Substitutions in a nanobody against an SMI1/KNR4 family protein

The target is an SMI1/KNR4 family protein from Alphaproteobacteria.

Target sequence: MEATGDWSSIEDAMGVAFPDDFKRFIGIYGSGVIGEFLTILNPFSTRPELNLPKQSRRQLDVLLALQDTFGEQIPFKLHPIKGGLLPVGITDNGDVIHWLTSGGAADWTIVVNEARSPDYEHFACCLTQFIEGVIERSIRCRAFPLSIFQALPAFRSL

Starting nanobody, numbered sequentially rather than by an antibody scheme: EVQLVESGGGVVQPGGSLRLSCAASGFDSDYVLMYWYRQAAGIERELIASIYDKSYIRYVDSVKGRFTISRDNSENTMYLQMNSLRAEDTGLYYCAATLLEDYSSSPKYWGQGTLVTVSS

Backbone model:
């Protein structure tokens, strides 16, 4: 479940303060998958593929490598650069959900990078509003299949 | 020791399909970015596709929509499905890899290559 842990220690290590909505989400749900599709990374997970510090570093290192090998122009800074992208979720199709860490934690918004291209889509909302919006279909994320949340999605603990 | 071994090359007519495999060993699949490169006679190797797990899949424009890269991490194998092959796809196809802890602008590890010939 991994729903509790030392937020101060994680925040110090990563040089950020996490948004309160994210802390509440992790405190309620721990590690898990929404609708068998969307995984939210958890700072307290003991599984490296679910652990936010470890997995976020892997994802950002891939972006740096793609910049070098494909000459991609990434239109965002990357954490730990101030205001950079910080991965927080991964889909079953391999899309990556990032915070855009501009301003304080309460101001962070969402950027999604689809798996198969250097396309980024920005959503002017916090993480839990994004999750609710895609489930209720009030937010349309181009990377997500139209059918993915047709029924009420279940959360499956990991 | 990192080893990359390609297979699946051969002779095919224009419009045909081939599936290349790259068997990999000597690294943790969670920490590697993998690539396909190709080299036509008299030309420098060119990057054609990359993949990290199932994220960050990239293709050069000349193969988009025709080639599909994928990985099977349980078998530590990367694949390249090549459809709608053209004469200009002829060349030696290389599997390559970069370890994320020690990445650089060029892949550090290379296979021996597998030959693809597209001809009537």
């Amino acid at each position: 479940m991994e729903a509790t842990g030392d937020w101060s220690s994680i925040e110090d290590a990563m040089g950020v303060a996490f948004p309160d909505d994210f802390k509440r989400f992790i405190g309620i749900y721990g590690s898990g998958v929404i609708g068998e599709f969307l995984t939210i990374l958890n700072p307290f997970s003991t599984r490296p593929e679910l652990n936010l510090p470890k997995q976020s570093r892997r994802q950002l290192d891939v972006l740096l490598a793609l910049q070098d090998t494909f000459g991609e122009q990434i239109p965002f800074k990357l954490h730990p650069i101030k205001g950079g992208l910080l991965p927080v979720g991964i889909t079953d199709n391999g899309d990556v959900i990032h915070w855009l860490t501009s301003g304080g934690a309460a101001d962070w918004t969402i950027v999604v990078n689809e798996a198969r291209s250097p396309d980024y889509e920005h959503f002017a909302c916090c993480l839990t509003q994004f999750i609710e919006g895609v489930i209720e279909r009030s937010i349309r994320c181009r990377a997500f299949p139209l059918s993915i949340f047709q029924a009420l999605p279940a959360f499956r603990s990991l | 020791e990192v080893q990359l071994v390609e297979s699946g090359g051969g002779v095919v007519q224009p419009g045909g399909s081939l599936r290349l495999s790259c068997a990999a060993s000597g690294f943790d699949s969670d920490y590697v970015l993998m690539y396909w490169y190709r080299q036509a006679a008299g030309i420098e190797r060119e990057l054609i596709a990359s993949i990290y797990d199932k994220s960050y899949i990239r293709y050069v424009d000349s193969v988009k929509g025709r080639f599909t890269i994928s990985r099977d991490n349980s078998e530590n194998t990367m694949y390249l499905q090549m459809n709608s092959l053209r004469a200009e796809d002829t060349g030696l196809y290389y599997c390559a890899a970069t370890l994320l802890e020690d990445y650089s602008s060029s892949p550090k590890y290379w296979g021996q290559g597998t030959l693809v010939t597209v001809s009537s």

None of these binders has been made or tested, so every structure and outcome is a computed prediction.

1. Q: The reference, meaning the best design so far, is at first the starting nanobody. Its Y56, in CDR2, lies against target Q59, V62, L63, L66 and V96, and hydrogen-bonds to Q59 and, backbone to backbone, A115. Assume Y56R is introduced. Is binding predicted to drop? A: Yes, it is predicted to drop. The nanobody docks differently, with R56 touching target L66 and F70 and forming a salt bridge to E72. A charged side chain probably suits the tyrosine's largely hydrophobic site poorly.

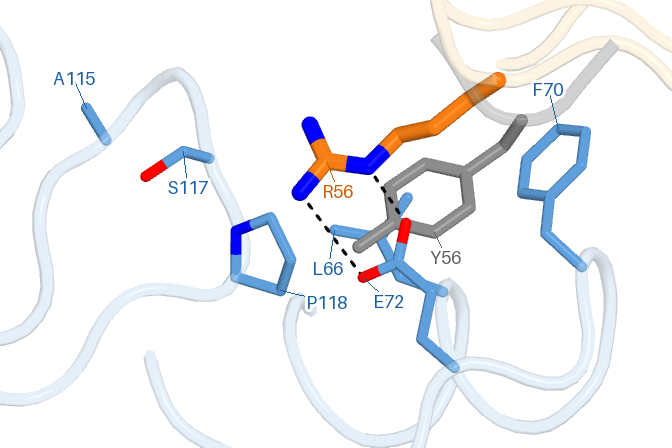
Y56R near target L66, F70 and E72, with the old binder laid onto the new pose, the old side chain gray, the new one orange and target residues blue. These views use one predicted model apiece and draw its polar contacts as dashes; the description keeps to bonds found in a majority of the models.

2. Q: Binder R58, in CDR2, rests on target L66, F70, S117 and P118, forms a salt bridge with E72 and hydrogen-bonds to the backbone of A115 and S117. With R58Y, is binding tightened or loosened? A: Loosened, by the look of the prediction. No reliable bound arrangement emerges. Tyrosine can cover a hydrophobic surface, but it presumably cannot replace arginine's positive charge and multiple hydrogen-bond donors.

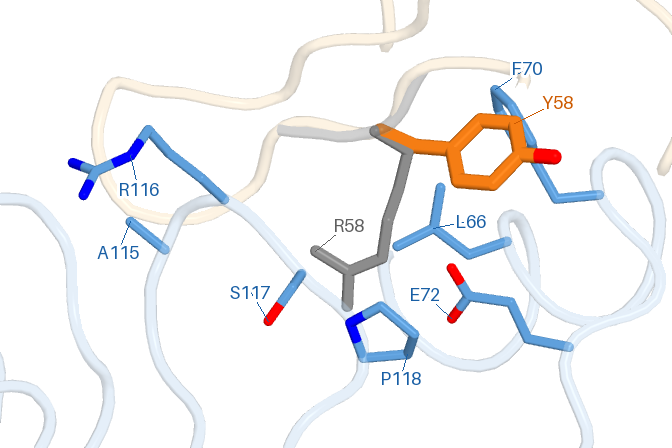
R58Y laid onto the earlier design's pose, beside target L66, F70, E72, A115 and S117.

3. Q: Binder I57 touches target R116 and shares a backbone hydrogen bond with A115. Does I57R disrupt association with the target? A: No, predicted association is about the same, and the reference stands. R57 gives up those contacts and sits near the like charge of target R116. Binder Y35 loses target T69 and binder K54 loses its salt bridge to D92, but binder Y52 gains contact with A65, L66 and T69, which may compensate.

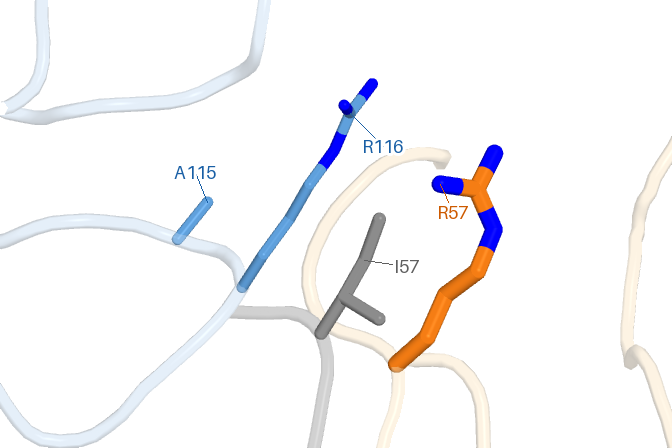
I57R beside target A115 and R116.

4. Q: Binder Y52 leans on target V62, as does Y56 within its broader hydrophobic site. Assume Y52G and Y56N are introduced together. Is binding predicted to drop? A: Yes, it is predicted to drop steeply. The nanobody cannot be placed on the target with confidence. Removing both rings probably strips away much of CDR2's packing surface, though the damage cannot be divided between the substitutions.

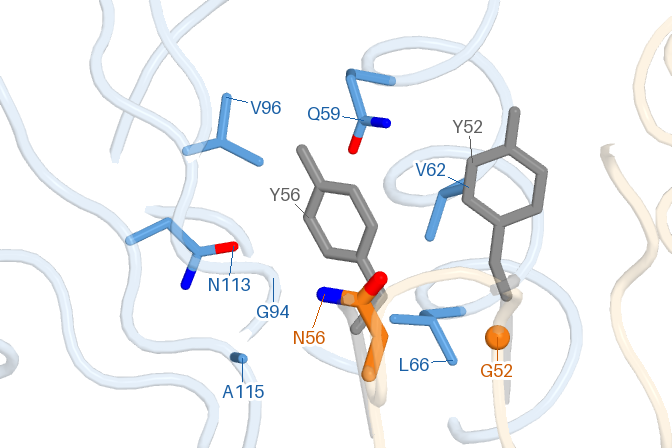
Y52G and Y56N with target Q59, V62, L66, V96 and A115.

5. Q: Binder S105, in CDR3, only grazes target D68 and T69. With S105D, is binding tightened or loosened? A: Seemingly neither, as modelled, so serine stays. D105 makes the same faint contacts, while binder Y103 gains a hydrogen bond to target D68 and loses contact with L64. The added charge is probably too peripheral to matter much.

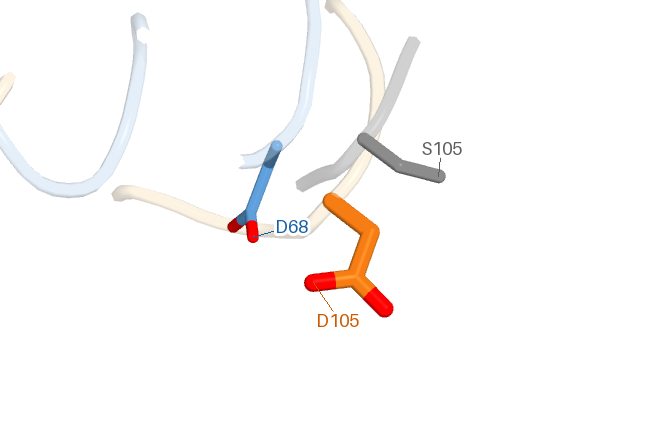
S105D beside target D68.

6. Q: Binder Y52 contacts target V62, and L100 in CDR3 contacts target D61 and V62. Does combining Y52R with L100V disrupt association? A: Yes, association is predicted to be severely disrupted. There is no trustworthy complex to inspect. A charge beside V62 and a shorter side chain at 100 could each spoil the packing on this target helix, and this candidate does not separate them.

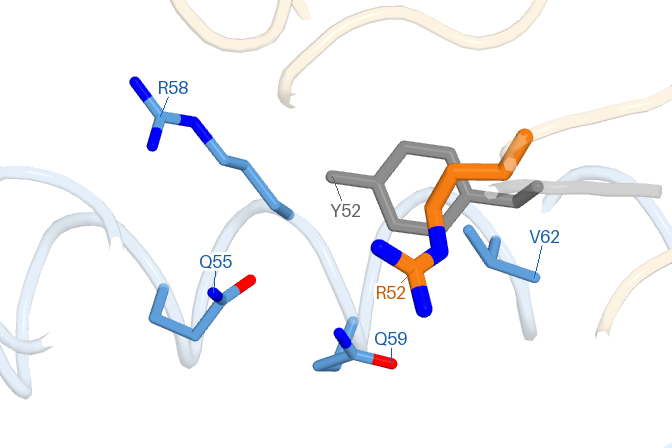
Y52R with target Q55, R58, Q59 and V62.

7. Q: Binder S55 touches target G94 and hydrogen-bonds to its backbone, while binder E101 has no consistent partner on the target. Assume S55A and E101D are introduced. Is binding predicted to drop? A: No, it is predicted to rise, and both substitutions enter the reference. A55 only brushes the target, and D101 has no steady contact here. Binder Y56 gains a hydrogen bond to target N113 and packing against A115, while losing its packing against Q59 and L63. This reseating of Y56 may explain the gain, but neither substitution can be credited alone.

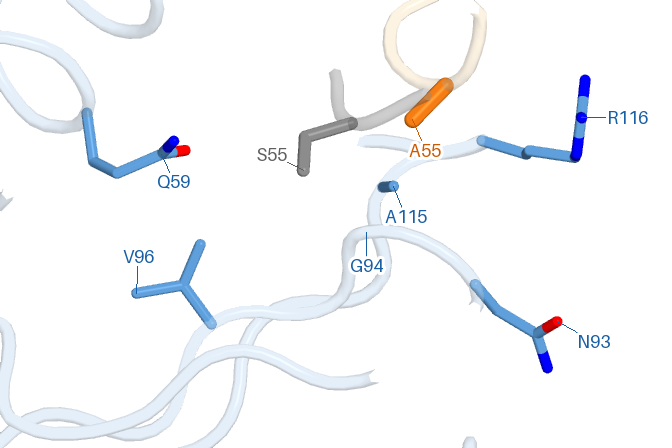
S55A with target N93, G94, A115 and R116.

8. Q: Binder R58 still lies across target L66, F70 and S117, pairs with E72 and hydrogen-bonds to the A115 backbone. With R58T, is binding tightened or loosened? A: Greatly loosened, according to the prediction. No convincing docking is found. Threonine is short and neutral, and since the larger tyrosine also fares poorly, the site seems to need arginine's charge and hydrogen bonding as well as its reach.

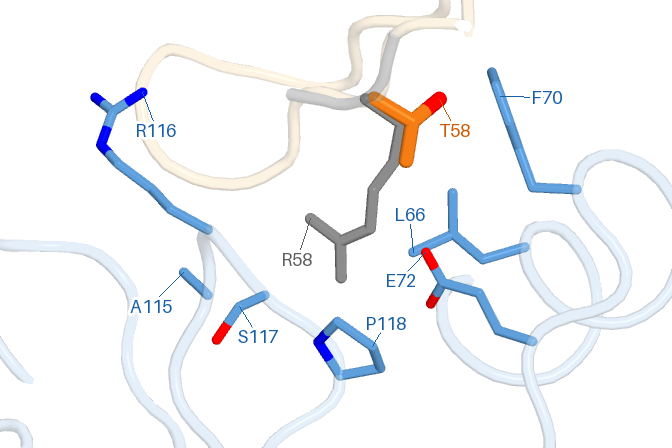
R58T laid onto the earlier design's pose, beside target L66, F70, E72, A115 and S117.

9. Q: Binder Y52 continues to rest on target V62. Does Y52R on its own disrupt association? A: Yes, the computed disruption is severe. The nanobody takes a different pose, in which R52 forms a salt bridge with target E114 and a hydrogen bond to the A115 backbone. Arginine probably fits badly against the nonpolar V62, and could account for candidate 6 without L100V. As in candidate 1, a new salt bridge does not make up for the original fit.

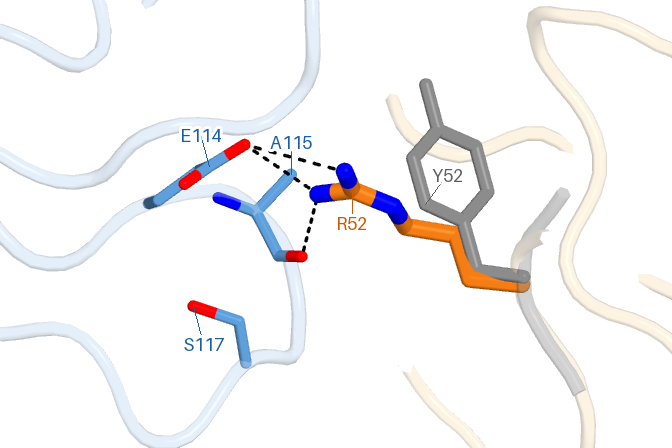
Y52R near target E114, A115 and S117, with the old binder laid onto the new pose.

10. Q: Binder L33, in CDR1, scarcely reaches target A65. Assume L33F is introduced. Is binding predicted to drop? A: No, it is predicted to rise, and this candidate becomes the reference. F33 lies against target V62, A65 and L66, while binder Y103 picks up target R57 and binder S105 picks up L64. The larger ring likely fills space over the hydrophobic helix face that leucine leaves open.

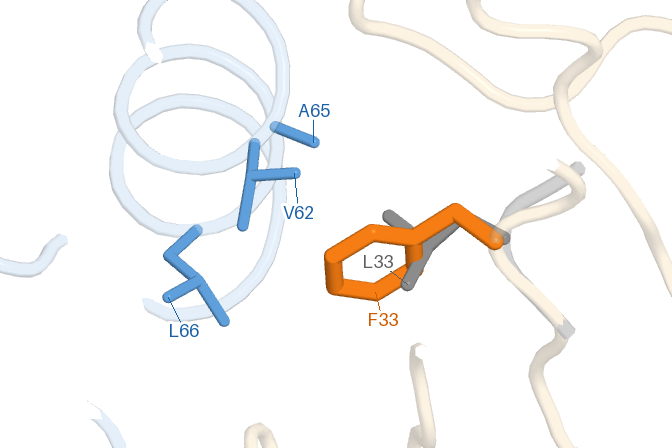
L33F with target V62, A65 and L66.

11. Q: The ring of binder Y52 sits on target V62. With Y52I, is binding tightened or loosened? A: Loosened, going by the prediction. I52 touches both V62 and L66, but binder F33 loses L66. Target R58 also loses its hydrogen bond from binder Y31 and a salt bridge that binder D101 makes in the current reference. Hydrophobicity alone seems insufficient at 52, where the tyrosine's shape may keep neighbouring contacts aligned.

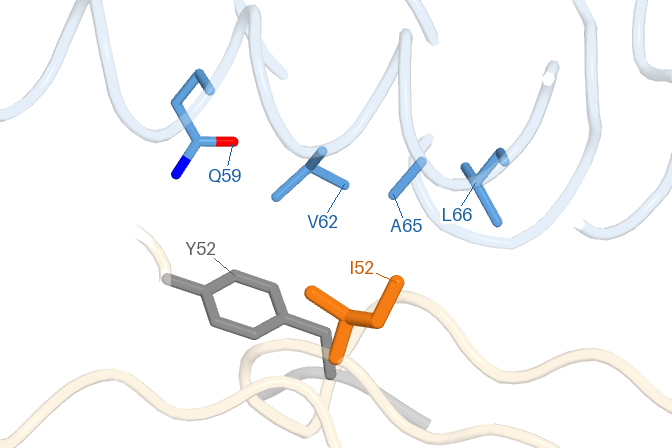
Y52I with target Q59, V62, A65 and L66.

12. Q: Binder S105 now contacts target L64 and A65 and hydrogen-bonds to D68. Does S105G disrupt association? A: No, association is predicted to be promoted, and G105 joins the reference. Glycine hardly meets D68, but binder L100 gains target V62 and binder Y103 gains D61 and L64. In exchange, F33 lets go of V62 and Y103 of target R57. Glycine's small size or backbone freedom may let CDR3 settle its larger side chains onto the helix.

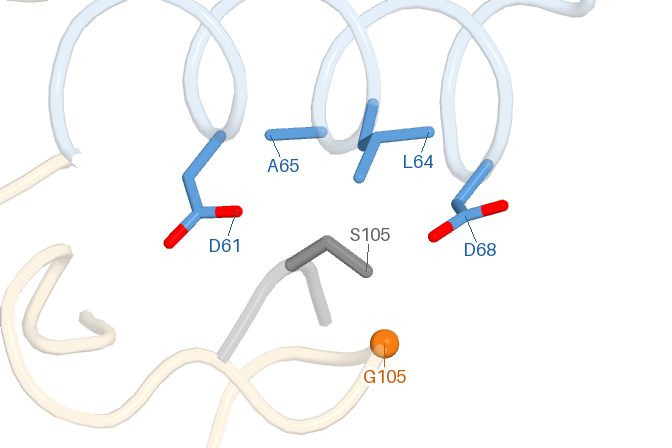
S105G with target D61, L64, A65 and D68.

13. Q: Binder Y31, in CDR1, lies against target R58 and hydrogen-bonds to it. Assume Y31D is introduced. Is binding predicted to drop? A: Yes, a large drop is predicted. D31 keeps contact with target R58 and forms a salt bridge to it, but the bridge from binder D101 disappears. Binder Y35 also loses target T69, and Y103 loses D61. The aspartate may merely take over an existing charge pair while sacrificing the broad ring.

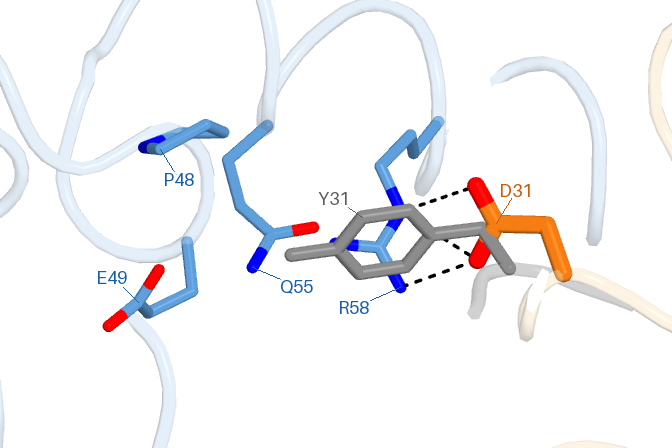
Y31D with target P48, E49, Q55 and R58.

14. Q: Binder Y59 just skims target F70, whereas binder Y103 covers target D61, L64 and A65 and hydrogen-bonds to D68. With Y59F and Y103M, is binding tightened or loosened? A: Much loosened, as modelled. F59 remains marginal, M103 keeps only A65, and the salt bridge from binder D101 to target R58 is lost. The contacts point to position 103 as the likelier cause, although the substitutions are not tried separately.

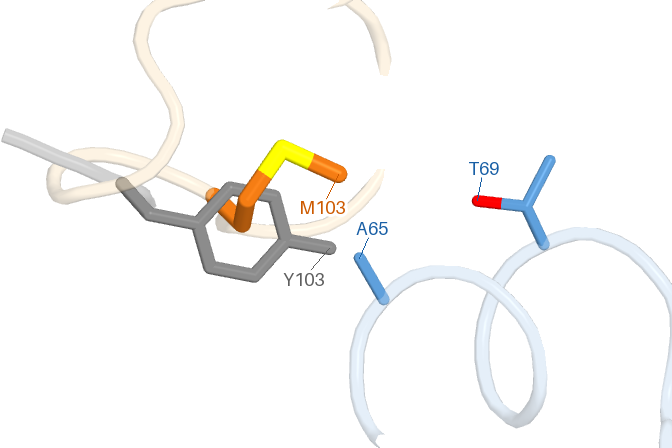
Y103M near target A65 and T69, with the old binder laid onto the new pose.

15. Q: Binder Y31 offers target R58 both a ring and a hydrogen bond. Does Y31Q disrupt association? A: Yes, association is predicted to suffer. Q31 touches that arginine without hydrogen-bonding to it, and the salt bridge from binder D101 is again lost. Binder Y35 and L47 lose target T69, though Y103 gains a hydrogen bond to it. With both aspartate and glutamine falling short, the aromatic ring may be what holds target R58 in position.

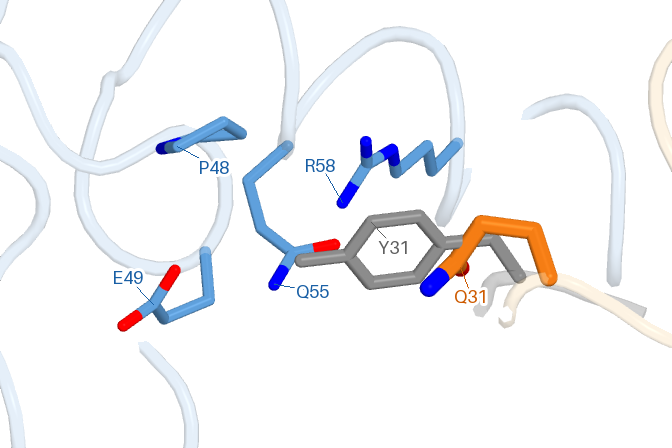
Y31Q with target P48, E49, Q55 and R58.

16. Q: Binder S50 touches target F70, and binder G105 is only just within reach of target D68. Assume S50M and G105R are introduced. Is binding predicted to drop? A: Yes, it is predicted to drop. M50 contacts target L66 and F70, and R105 contacts L64 and A65. However, binder F33 trades L66 for V62, and Y103 loses D61 and L64. The longer side chains appear to compete for surface their neighbours already cover, and either or both could be responsible.

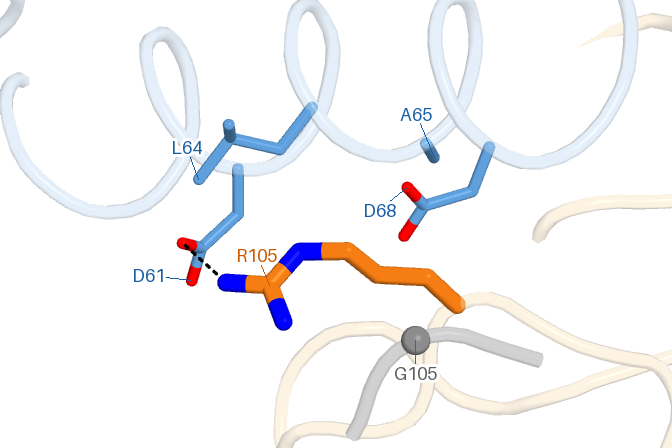
G105R with target D61, L64, A65 and D68.

17. Q: Binder Y103 spans target D61, L64 and A65 and hydrogen-bonds to D68. With Y103F, which removes only the hydroxyl, is binding tightened or loosened? A: Loosened, the prediction suggests. F103 touches A65 and D68 but lacks the hydrogen bond and the contacts with D61 and L64, and binder D101 loses its salt bridge to target R58. The hydroxyl probably anchors the ring and helps position the loop.

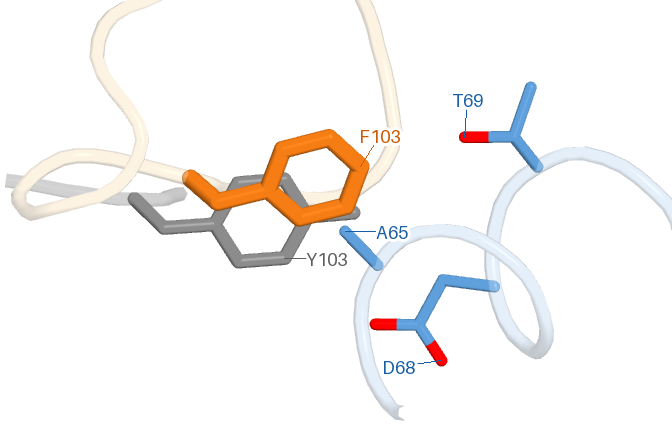
Y103F near target A65, D68 and T69, with the old binder laid onto the new pose.

The best design overall is candidate 12, which carries L33F, S55A, E101D and S105G. It is predicted to bind far better than the starting nanobody, and its interface is modelled with confidence.

Final sequence: EVQLVESGGGVVQPGGSLRLSCAASGFDSDYVFMYWYRQAAGIERELIASIYDKAYIRYVDSVKGRFTISRDNSENTMYLQMNSLRAEDTGLYYCAATLLDDYSGSPKYWGQGTLVTVSS

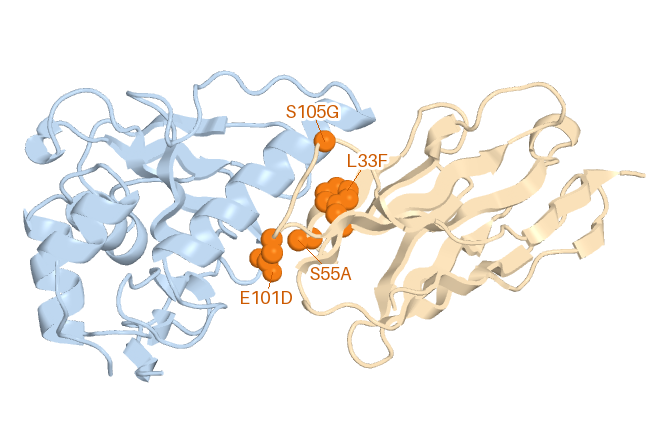
The whole final complex, with the target pale blue, the binder pale orange and the side chains that differ from the start as orange spheres.

For this target, the predictions favor aromatic side chains along the helical surface from target R58 to F70. That means tyrosine at binder 31 against target R58, phenylalanine at 33 against A65 and L66, and tyrosines at 52 and 56 around V62. Binder 103 also does best as tyrosine, whose hydroxyl can bond to target D68. Binder Y35, L47, S50 and L100 complete the surface, though none is varied alone.

Charge is favored where it has a well-placed partner. Binder 58 calls for arginine, which reaches target E72 and the A115 backbone while covering L66 and F70, and binder D101 pairs with target R58. Small residues are favored at the edges: glycine at binder 105, and alanine at 55 when introduced together with D101.

The predictions argue against arginine at binder 52 or 56, against replacing the interface tyrosines even with apparently complementary residues, and against adding bulk at 50 and 105 together. A new contact is worth judging by what happens to its neighbours, since several candidates gain a salt bridge or extra packing and are still predicted to bind less well.